Student: The target is TnpV protein from Actinomycetota: MNRYAQLAMTHWQRWAPSRVRALYDPVAFFTDLGEQVQAQVSDLARLLAGPDPARETYSQKVARLQTATRTAEEVVMAQLVWTPAPELTLAEAREEWEQTRPSDEALISWAERIQDCPDLMGSTAELEDKAKTWAVTPEFLTSLVAAPIPRKFVAENQATMAEAATLRFLREVR

The starting design is an 81-residue minibinder: SAYDKLSEKTREKLRELRETLRRDPQEMARAAISFLIRLLEDKSISPEEKRAAFEVLAQIYEDNGMGREAALYRKVARMVQ

Co-folded model of the target and the binder:
Amino acid sequence: MNRYAQLAMTHWQRWAPSRVRALYDPVAFFTDLGEQVQAQVSDLARLLAGPDPARETYSQKVARLQTATRTAEEVVMAQLVWTPAPELTLAEAREEWEQTRPSDEALISWAERIQDCPDLMGSTAELEDKAKTWAVTPEFLTSLVAAPIPRKFVAENQATMAEAATLRFLREVR
Amino acid sequence: SAYDKLSEKTREKLRELRETLRRDPQEMARAAISFLIRLLEDKSISPEEKRAAFEVLAQIYEDNGMGREAALYRKVARMVQ
């Protein structure tokens, strides 16, 4: 079972378990779906990338191919995988997500580790990836690390943290 | 305006997709991806017609309250060369 099959099965089991139970053979269904997704992503990414531009550098080619692949994945996953409406209300789904999500404590602990060892901060790209994961800006993370007491900073910025949590939840229900 | 740039064959296919979305959204998803791939592969169709077709497809989704899908197909239209 490929990665797309696993993502699809996890999503459907989480948000539409009655549809999964109604399937004659769930393992076969998601295996076939994952293979279809892989094939269509590969075909669409090739077509969206198009022919190589004249005078394209290696870095420009890598970026173009990555953009084509990400766009192909977005289209195919939106159409074939993220399709079931949640069987819970949004309020019920939010409550269940809240019980299993990483807490604000994880972000506070990260900031405290960086304060103890600044070399763990990593690259600008790693910071941007973390900001994306937590649905905050890279500037917010920089401010958090620079705060005298990160726990107090988070407490003083609860509106930002609540908005970020809502955005992360909405990513899950798609 | 985008619709005016389309051949009658492409217009007919998009009308079929619009009806499919109303009747069977799950089938629409597969049909839309197949349409996208076939249109991009067809070298006899100009890039301008391809972009217009994907804009019309995005509008079909938007008219049915599916803004995320509409945005994705508009992104695809912008990538057509």
């Amino acid at each position: 079972m490929n990665r797309y099959a696993q993502l699809a099965m996890t999503h459907w089991q989480r948000w539409a378990p009655s549809r999964v139970r109604a399937l004659y053979d769930p393992v076969a269904f998601f295996t076939d779906l994952g293979e279809q997704v892989q094939a269509q992503v590969s075909d669409l990414a090739r077509l969206l990338a198009g022919p190589d531009p004249a005078r394209e550098t290696y870095s420009q080619k890598v970026a173009r191919l990555q953009t084509a692949t990400r766009t192909a994945e977005e289209v195919v996953m939106a159409q074939l995988v993220w399709t079931p409406a949640p069987e819970l209300t949004l309020a019920e789904a939010r409550e269940e997500w809240e019980q299993t999500r990483p807490s604000d404590e994880a972000l506070i602990s990260w900031a405290e580790r960086i304060q103890d060892c600044p070399d763990l901060m990593g690259s600008t790209a790693e910071l941007e990836d973390k900001a994306k994961t937590w649905a905050v800006t890279p500037e917010f993370l920089t401010s958090l690390v620079a705060a005298p007491i990160p726990r107090k900073f988070v407490a003083e910025n609860q509106a930002t943290m609540a908005e970020a949590a809502t955005l992360r939840f909405l990513r899950e229900v798609r | 305006s985008a619709y005016d740039k389309l051949s009658e064959k492409t217009r007919e296919k998009l009308r079929e997709l619009r009806e499919t979305l109303r009747r069977d959204p799950q089938e629409m998803a597969r049909a839309a991806i197949s349409f996208l791939i076939r249109l991009l592969e067809d070298k006899s169709i100009s890039p301008e017609e391809k972009r217009a077709a994907f804009e019309v497809l995005a509008q079909i989704y938007e008219d049915n309250g599916m803004g995320r899908e509409a945005a994705l197909y508009r992104k695809v239209a912008r990538m057509v060369q």

What is the site like?

Tutor: It is mostly helical, with the target's hydrophobic Leu44, Leu47, Leu48, Val75 and Leu80 alongside its polar Thr71, Glu74 and Gln79. The binder meets it mainly through helices 2 and 4. Every structure and outcome here is computed, with nothing measured in an assay.

Student: How does L72Q compare with the starting design, our incumbent?

Tutor: It probably underperforms. The binder's Leu72, in helix 4, rests against the target's Glu74 and Val75. With glutamine there is no reliable pose, perhaps because a polar amide covers valine poorly.

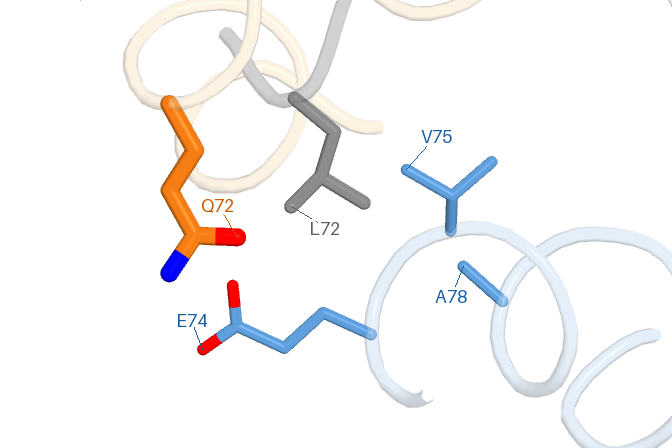
L72Q overlaid on the earlier pose, with the old side chain gray, the new one orange, and target Glu74, Val75 and Ala78 blue. The close-ups each come from a single predicted structure, whose polar contacts are dashed; the text follows the consensus of the predictions, so the two can differ.

Student: Does L40I strengthen the binder's hold?

Tutor: No, predicted binding weakens. The binder's Leu40, in helix 2, meets the target's Leu47. Isoleucine is just as hydrophobic but branches nearer the backbone, and the placement becomes uncertain, so shape seems to matter.

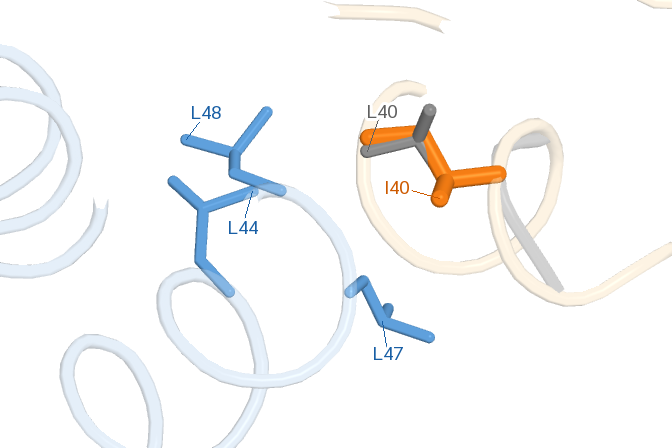
L40I beside target Leu44, Leu47 and Leu48.

Student: Is V76L an improvement or a regression?

Tutor: A predicted regression. The binder's Val76, in helix 4, only grazes the target's Leu48, Thr71 and Val75. Leucine yields no dependable pose, so there may be less room than those light contacts suggest.

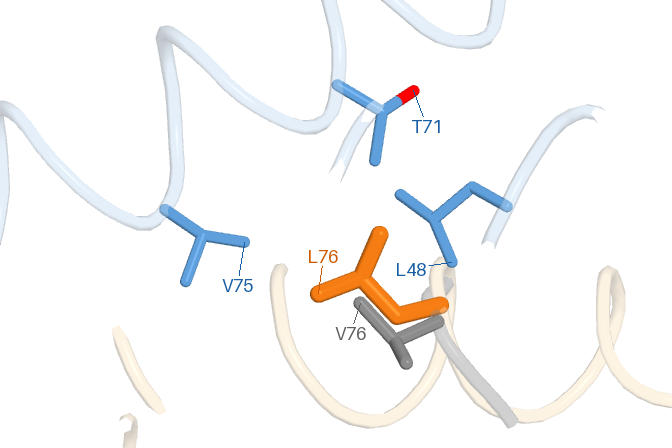
V76L overlaid on the earlier pose, near target Leu48, Thr71 and Val75.

Student: Is L40Q favourable or unfavourable?

Tutor: Unfavourable, as modelled, and the docking is unresolved. The target's Leu47 side chain offers an amide no hydrogen bond, which plausibly makes glutamine a poor replacement for leucine.

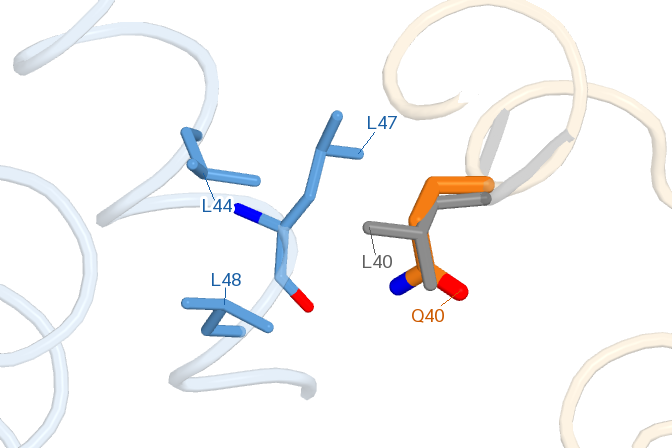
L40Q overlaid on the earlier pose, near target Leu44, Leu47 and Leu48.

Student: Would L40A lose grip?

Tutor: Yes, its grip is expected to loosen. Again no clear pose emerges, and alanine is probably too short to cover the target's Leu47.

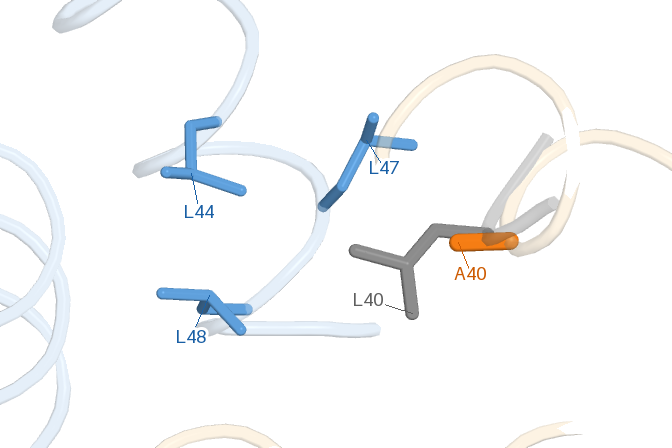
L40A overlaid on the earlier pose, near target Leu44, Leu47 and Leu48.

Student: How does L36W measure up?

Tutor: It probably falls behind the incumbent. The binder's Leu36, in helix 2, lies against the target's Leu44. Tryptophan leaves the arrangement in doubt, possibly because its large ring cannot fit.

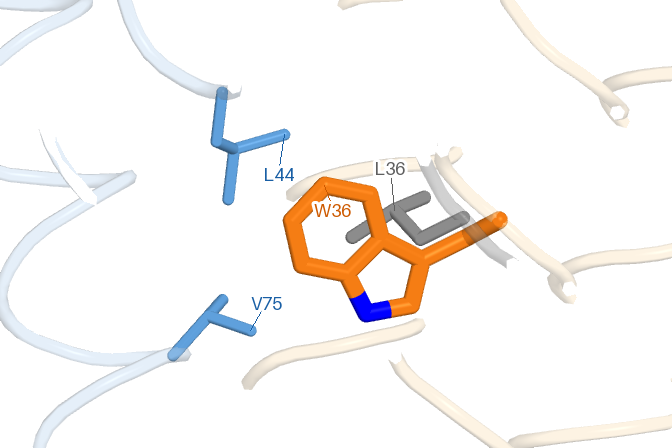
L36W beside target Leu44 and Val75.

Student: Does Q26E strengthen the hold?

Tutor: Yes, predicted binding strengthens, and this variant becomes the incumbent. The binder's Gln26, in helix 2, only brushes the target's Arg19. Glutamate is similar in size but negatively charged, and forms a salt bridge with it.

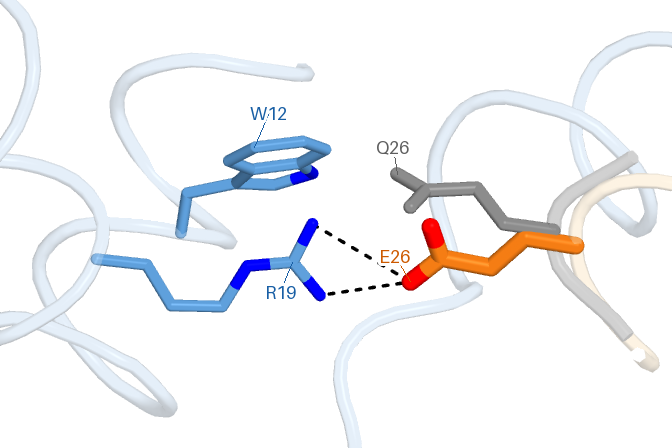
Q26E beside target Trp12 and Arg19.

Student: Is L40F/Y61V a step forward or back?

Tutor: A large step back in the predictions, with no trustworthy pose. Phenylalanine puts a bulky ring where leucine meets the target's Leu47. In helix 3, valine cannot make the hydrogen bond from the binder's Tyr61 to the target's Gln79. Either or both could be responsible.

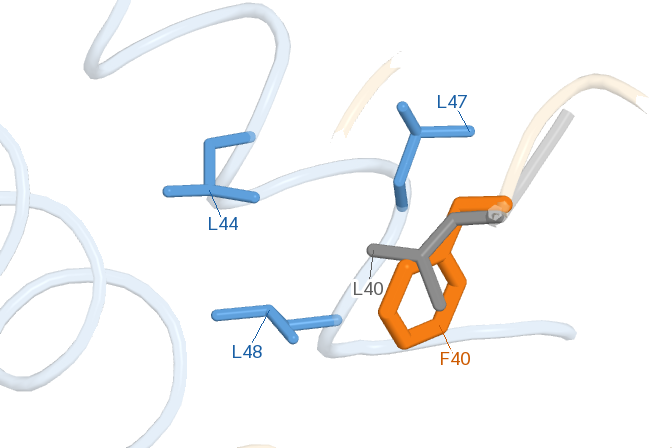
L40F overlaid on the earlier pose, near target Leu44, Leu47 and Leu48.

Student: Does L36Q help or hurt?

Tutor: It is predicted to hurt. Glutamine still reaches the target's Leu44, but is presumably too polar for that partner. Together with the tryptophan result, this suggests a need for a medium-sized hydrophobic side chain.

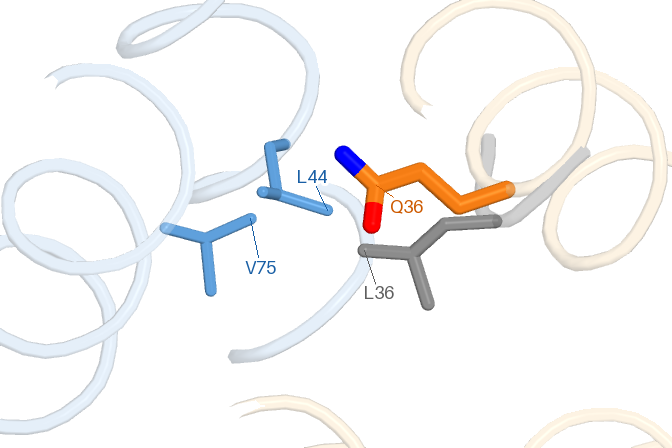
L36Q beside target Leu44 and Val75.

Student: Would E26A loosen the grip?

Tutor: Yes, the modelled grip loosens. Alanine gives up the salt bridge to the target's Arg19 and makes no lasting contact, which supports the value of that charge pair.

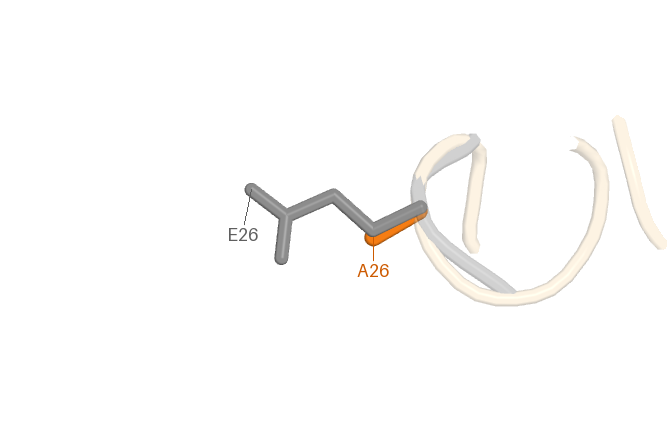
E26A with the old binder overlaid on the new pose, and no target residue near enough to draw.

Student: How does V76I compare with the incumbent?

Tutor: It probably does far worse. Valine's light contact with the target's Leu48, Thr71 and Val75 gives way to an uncertain pose. As with leucine, one extra carbon may be too much.

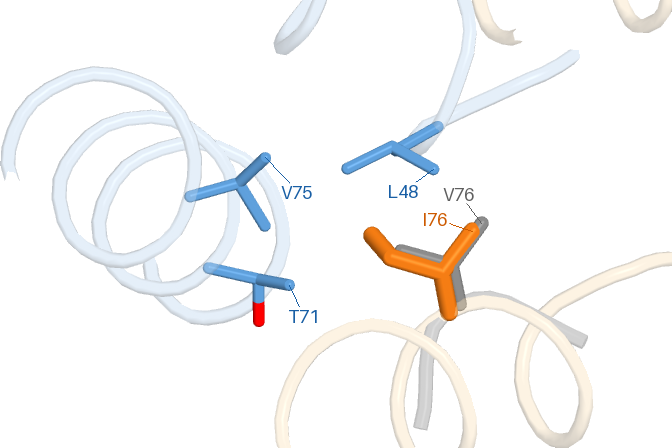
V76I beside target Leu48, Thr71 and Val75.

Student: Does A29G make the binder hold more firmly?

Tutor: Yes, predicted binding is much stronger, making this the incumbent. The binder's Ala29, in helix 2, presses on the target's Gln79, whereas glycine only skims Gln79 and Leu80. Glycine usually costs helix stability, but removing the methyl may let the helix sit more comfortably against the target.

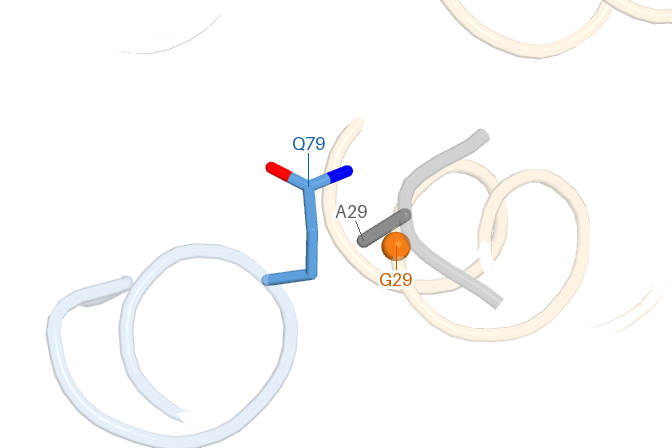
A29G beside target Gln79.

Student: Is M28A/E41Q an improvement or a regression?

Tutor: A predicted improvement, and both helix 2 substitutions carry forward. The binder's Met28 grazes the target's Gln79, while alanine has no stable contact. Position 41 stays against the target's Leu47.

Elsewhere, the binder's Glu26, Ile33 and Ile37 gain contact with the target's Thr83, Val75 and Gln40 respectively, while Ile33 leaves Leu80. The helix may be reseating, though this variant alone cannot credit either substitution.

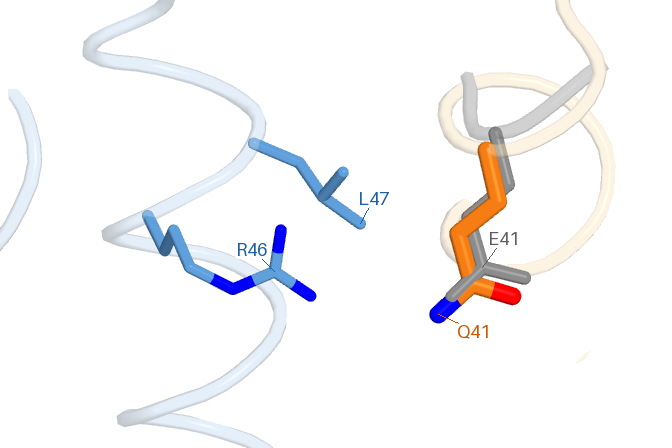
E41Q beside target Arg46 and Leu47.

Student: Is I33F/Q81Y favourable or unfavourable?

Tutor: Strongly unfavourable, as computed. Phenylalanine in helix 2 keeps isoleucine's contacts with the target's Gln40, Val75, Val76 and Gln79. At the binder's end, tyrosine trades Gln81's hydrogen bond to the target's Ala49 backbone for contact with Gly50 and Pro51.

The binder's Glu26, Arg30 and Ile37 also lose their packing against the target's Thr83, Leu80 and Gln40 respectively. Crowding or the missing hydrogen bond could explain the result, but the two cannot be separated.

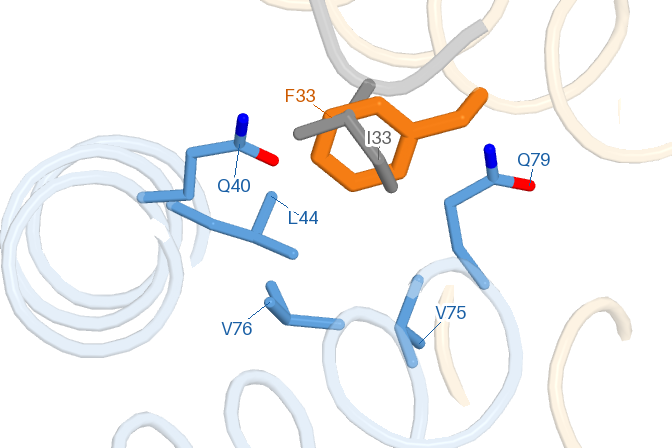
I33F among target Gln40, Leu44, Val75, Val76 and Gln79.

Student: Would G29Y lose grip?

Tutor: Yes, its predicted grip loosens greatly. Tyrosine reaches the target's Gln79 and Thr83, but the binder's Glu26, Ile37 and Tyr61 stop packing against Thr83, Gln40 and Gln79 respectively. The ring probably acts as a wedge, consistent with glycine beating alanine.

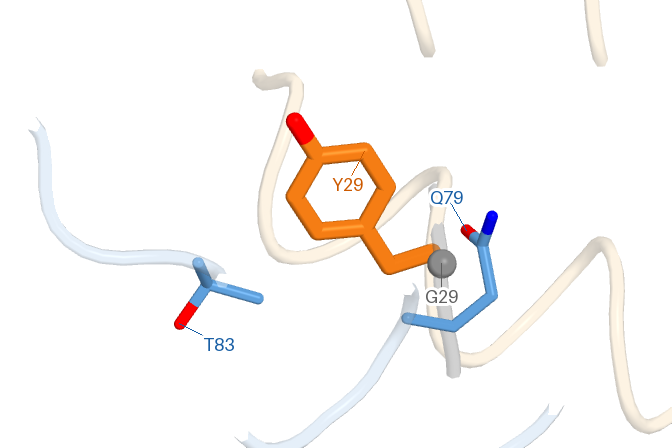
G29Y beside target Gln79 and Thr83.

Student: How does S34F fare?

Tutor: It probably matches the incumbent, which stays. The binder's Ser34, in helix 2, hardly meets the target's Gln40, and phenylalanine finds no consistent partner, so the extra hydrophobic surface seems unused.

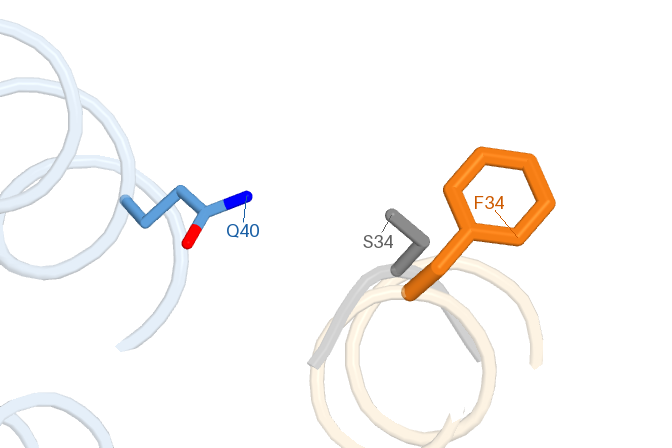
S34F beside target Gln40.

Student: Does Q41E strengthen the hold?

Tutor: No, predicted binding stays roughly level, and Gln41 remains. Both residues lie against the target's Leu47, so charge appears unimportant here. Since this undoes E41Q, the paired variant's gain likely comes from M28A.

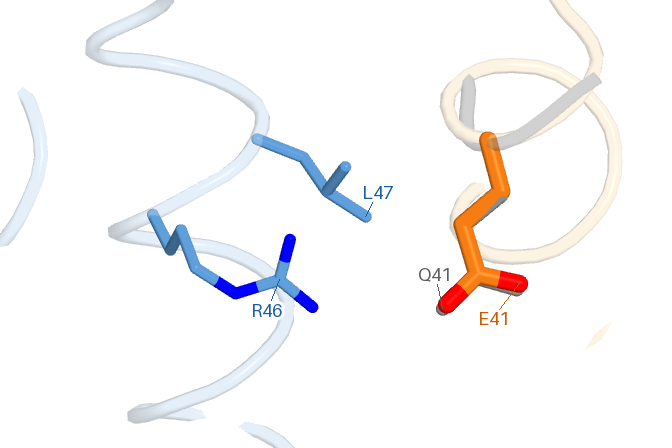
Q41E beside target Arg46 and Leu47.

Student: Is R30E an improvement or a regression?

Tutor: Neither; it is predicted to perform on par, and Arg30 stays. In helix 2, arginine and glutamate both lean on the target's Leu80, presumably through their carbon stems, which would explain why reversing the charge matters little.

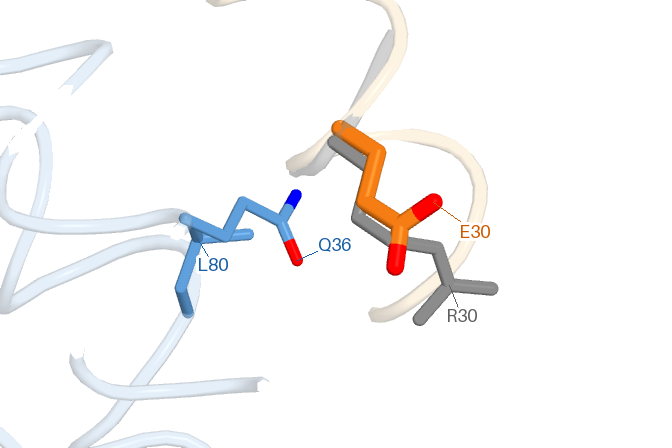
R30E beside target Gln36 and Leu80.

Student: Which design is best overall?

Tutor: The one carrying Q26E/M28A/A29G/E41Q, predicted to bind far better than the start and with a confidently modelled interface: SAYDKLSEKTREKLRELRETLRRDPEEAGRAAISFLIRLLQDKSISPEEKRAAFEVLAQIYEDNGMGREAALYRKVARMVQ

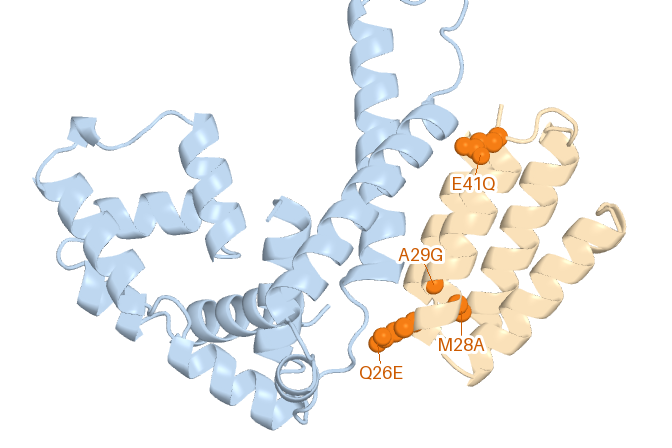
The final complex, with the target pale blue, the binder pale orange, and side chains that differ from the start as orange spheres.

Student: So what does this target want from a binder?

Tutor: The predictions favour closely fitted hydrophobic side chains: the binder's Leu36, Leu40 and Leu72 against the target's Leu44, Leu47 and Val75 respectively, with nothing larger than valine at binder position 76. They also favour glutamate at 26 to pair with the target's Arg19, glycine at 29 beside its Gln79, and probably a small residue at 28. Binder positions 30, 34 and 41 tolerate the substitutions tried.

The binder's Ile33 and Ile37 add packing, Tyr61 and Tyr73 hydrogen-bond to the target's Gln79, and Gln81 to its Ala49 backbone. The binder's Lys75 pairs with the target's Glu74, and Met79 covers its Leu48. None of these is varied alone, so their individual importance is less certain.

The predictions argue against polar replacements for the three leucines, reshaping Leu40, and added bulk at binder positions 29, 36 or 76.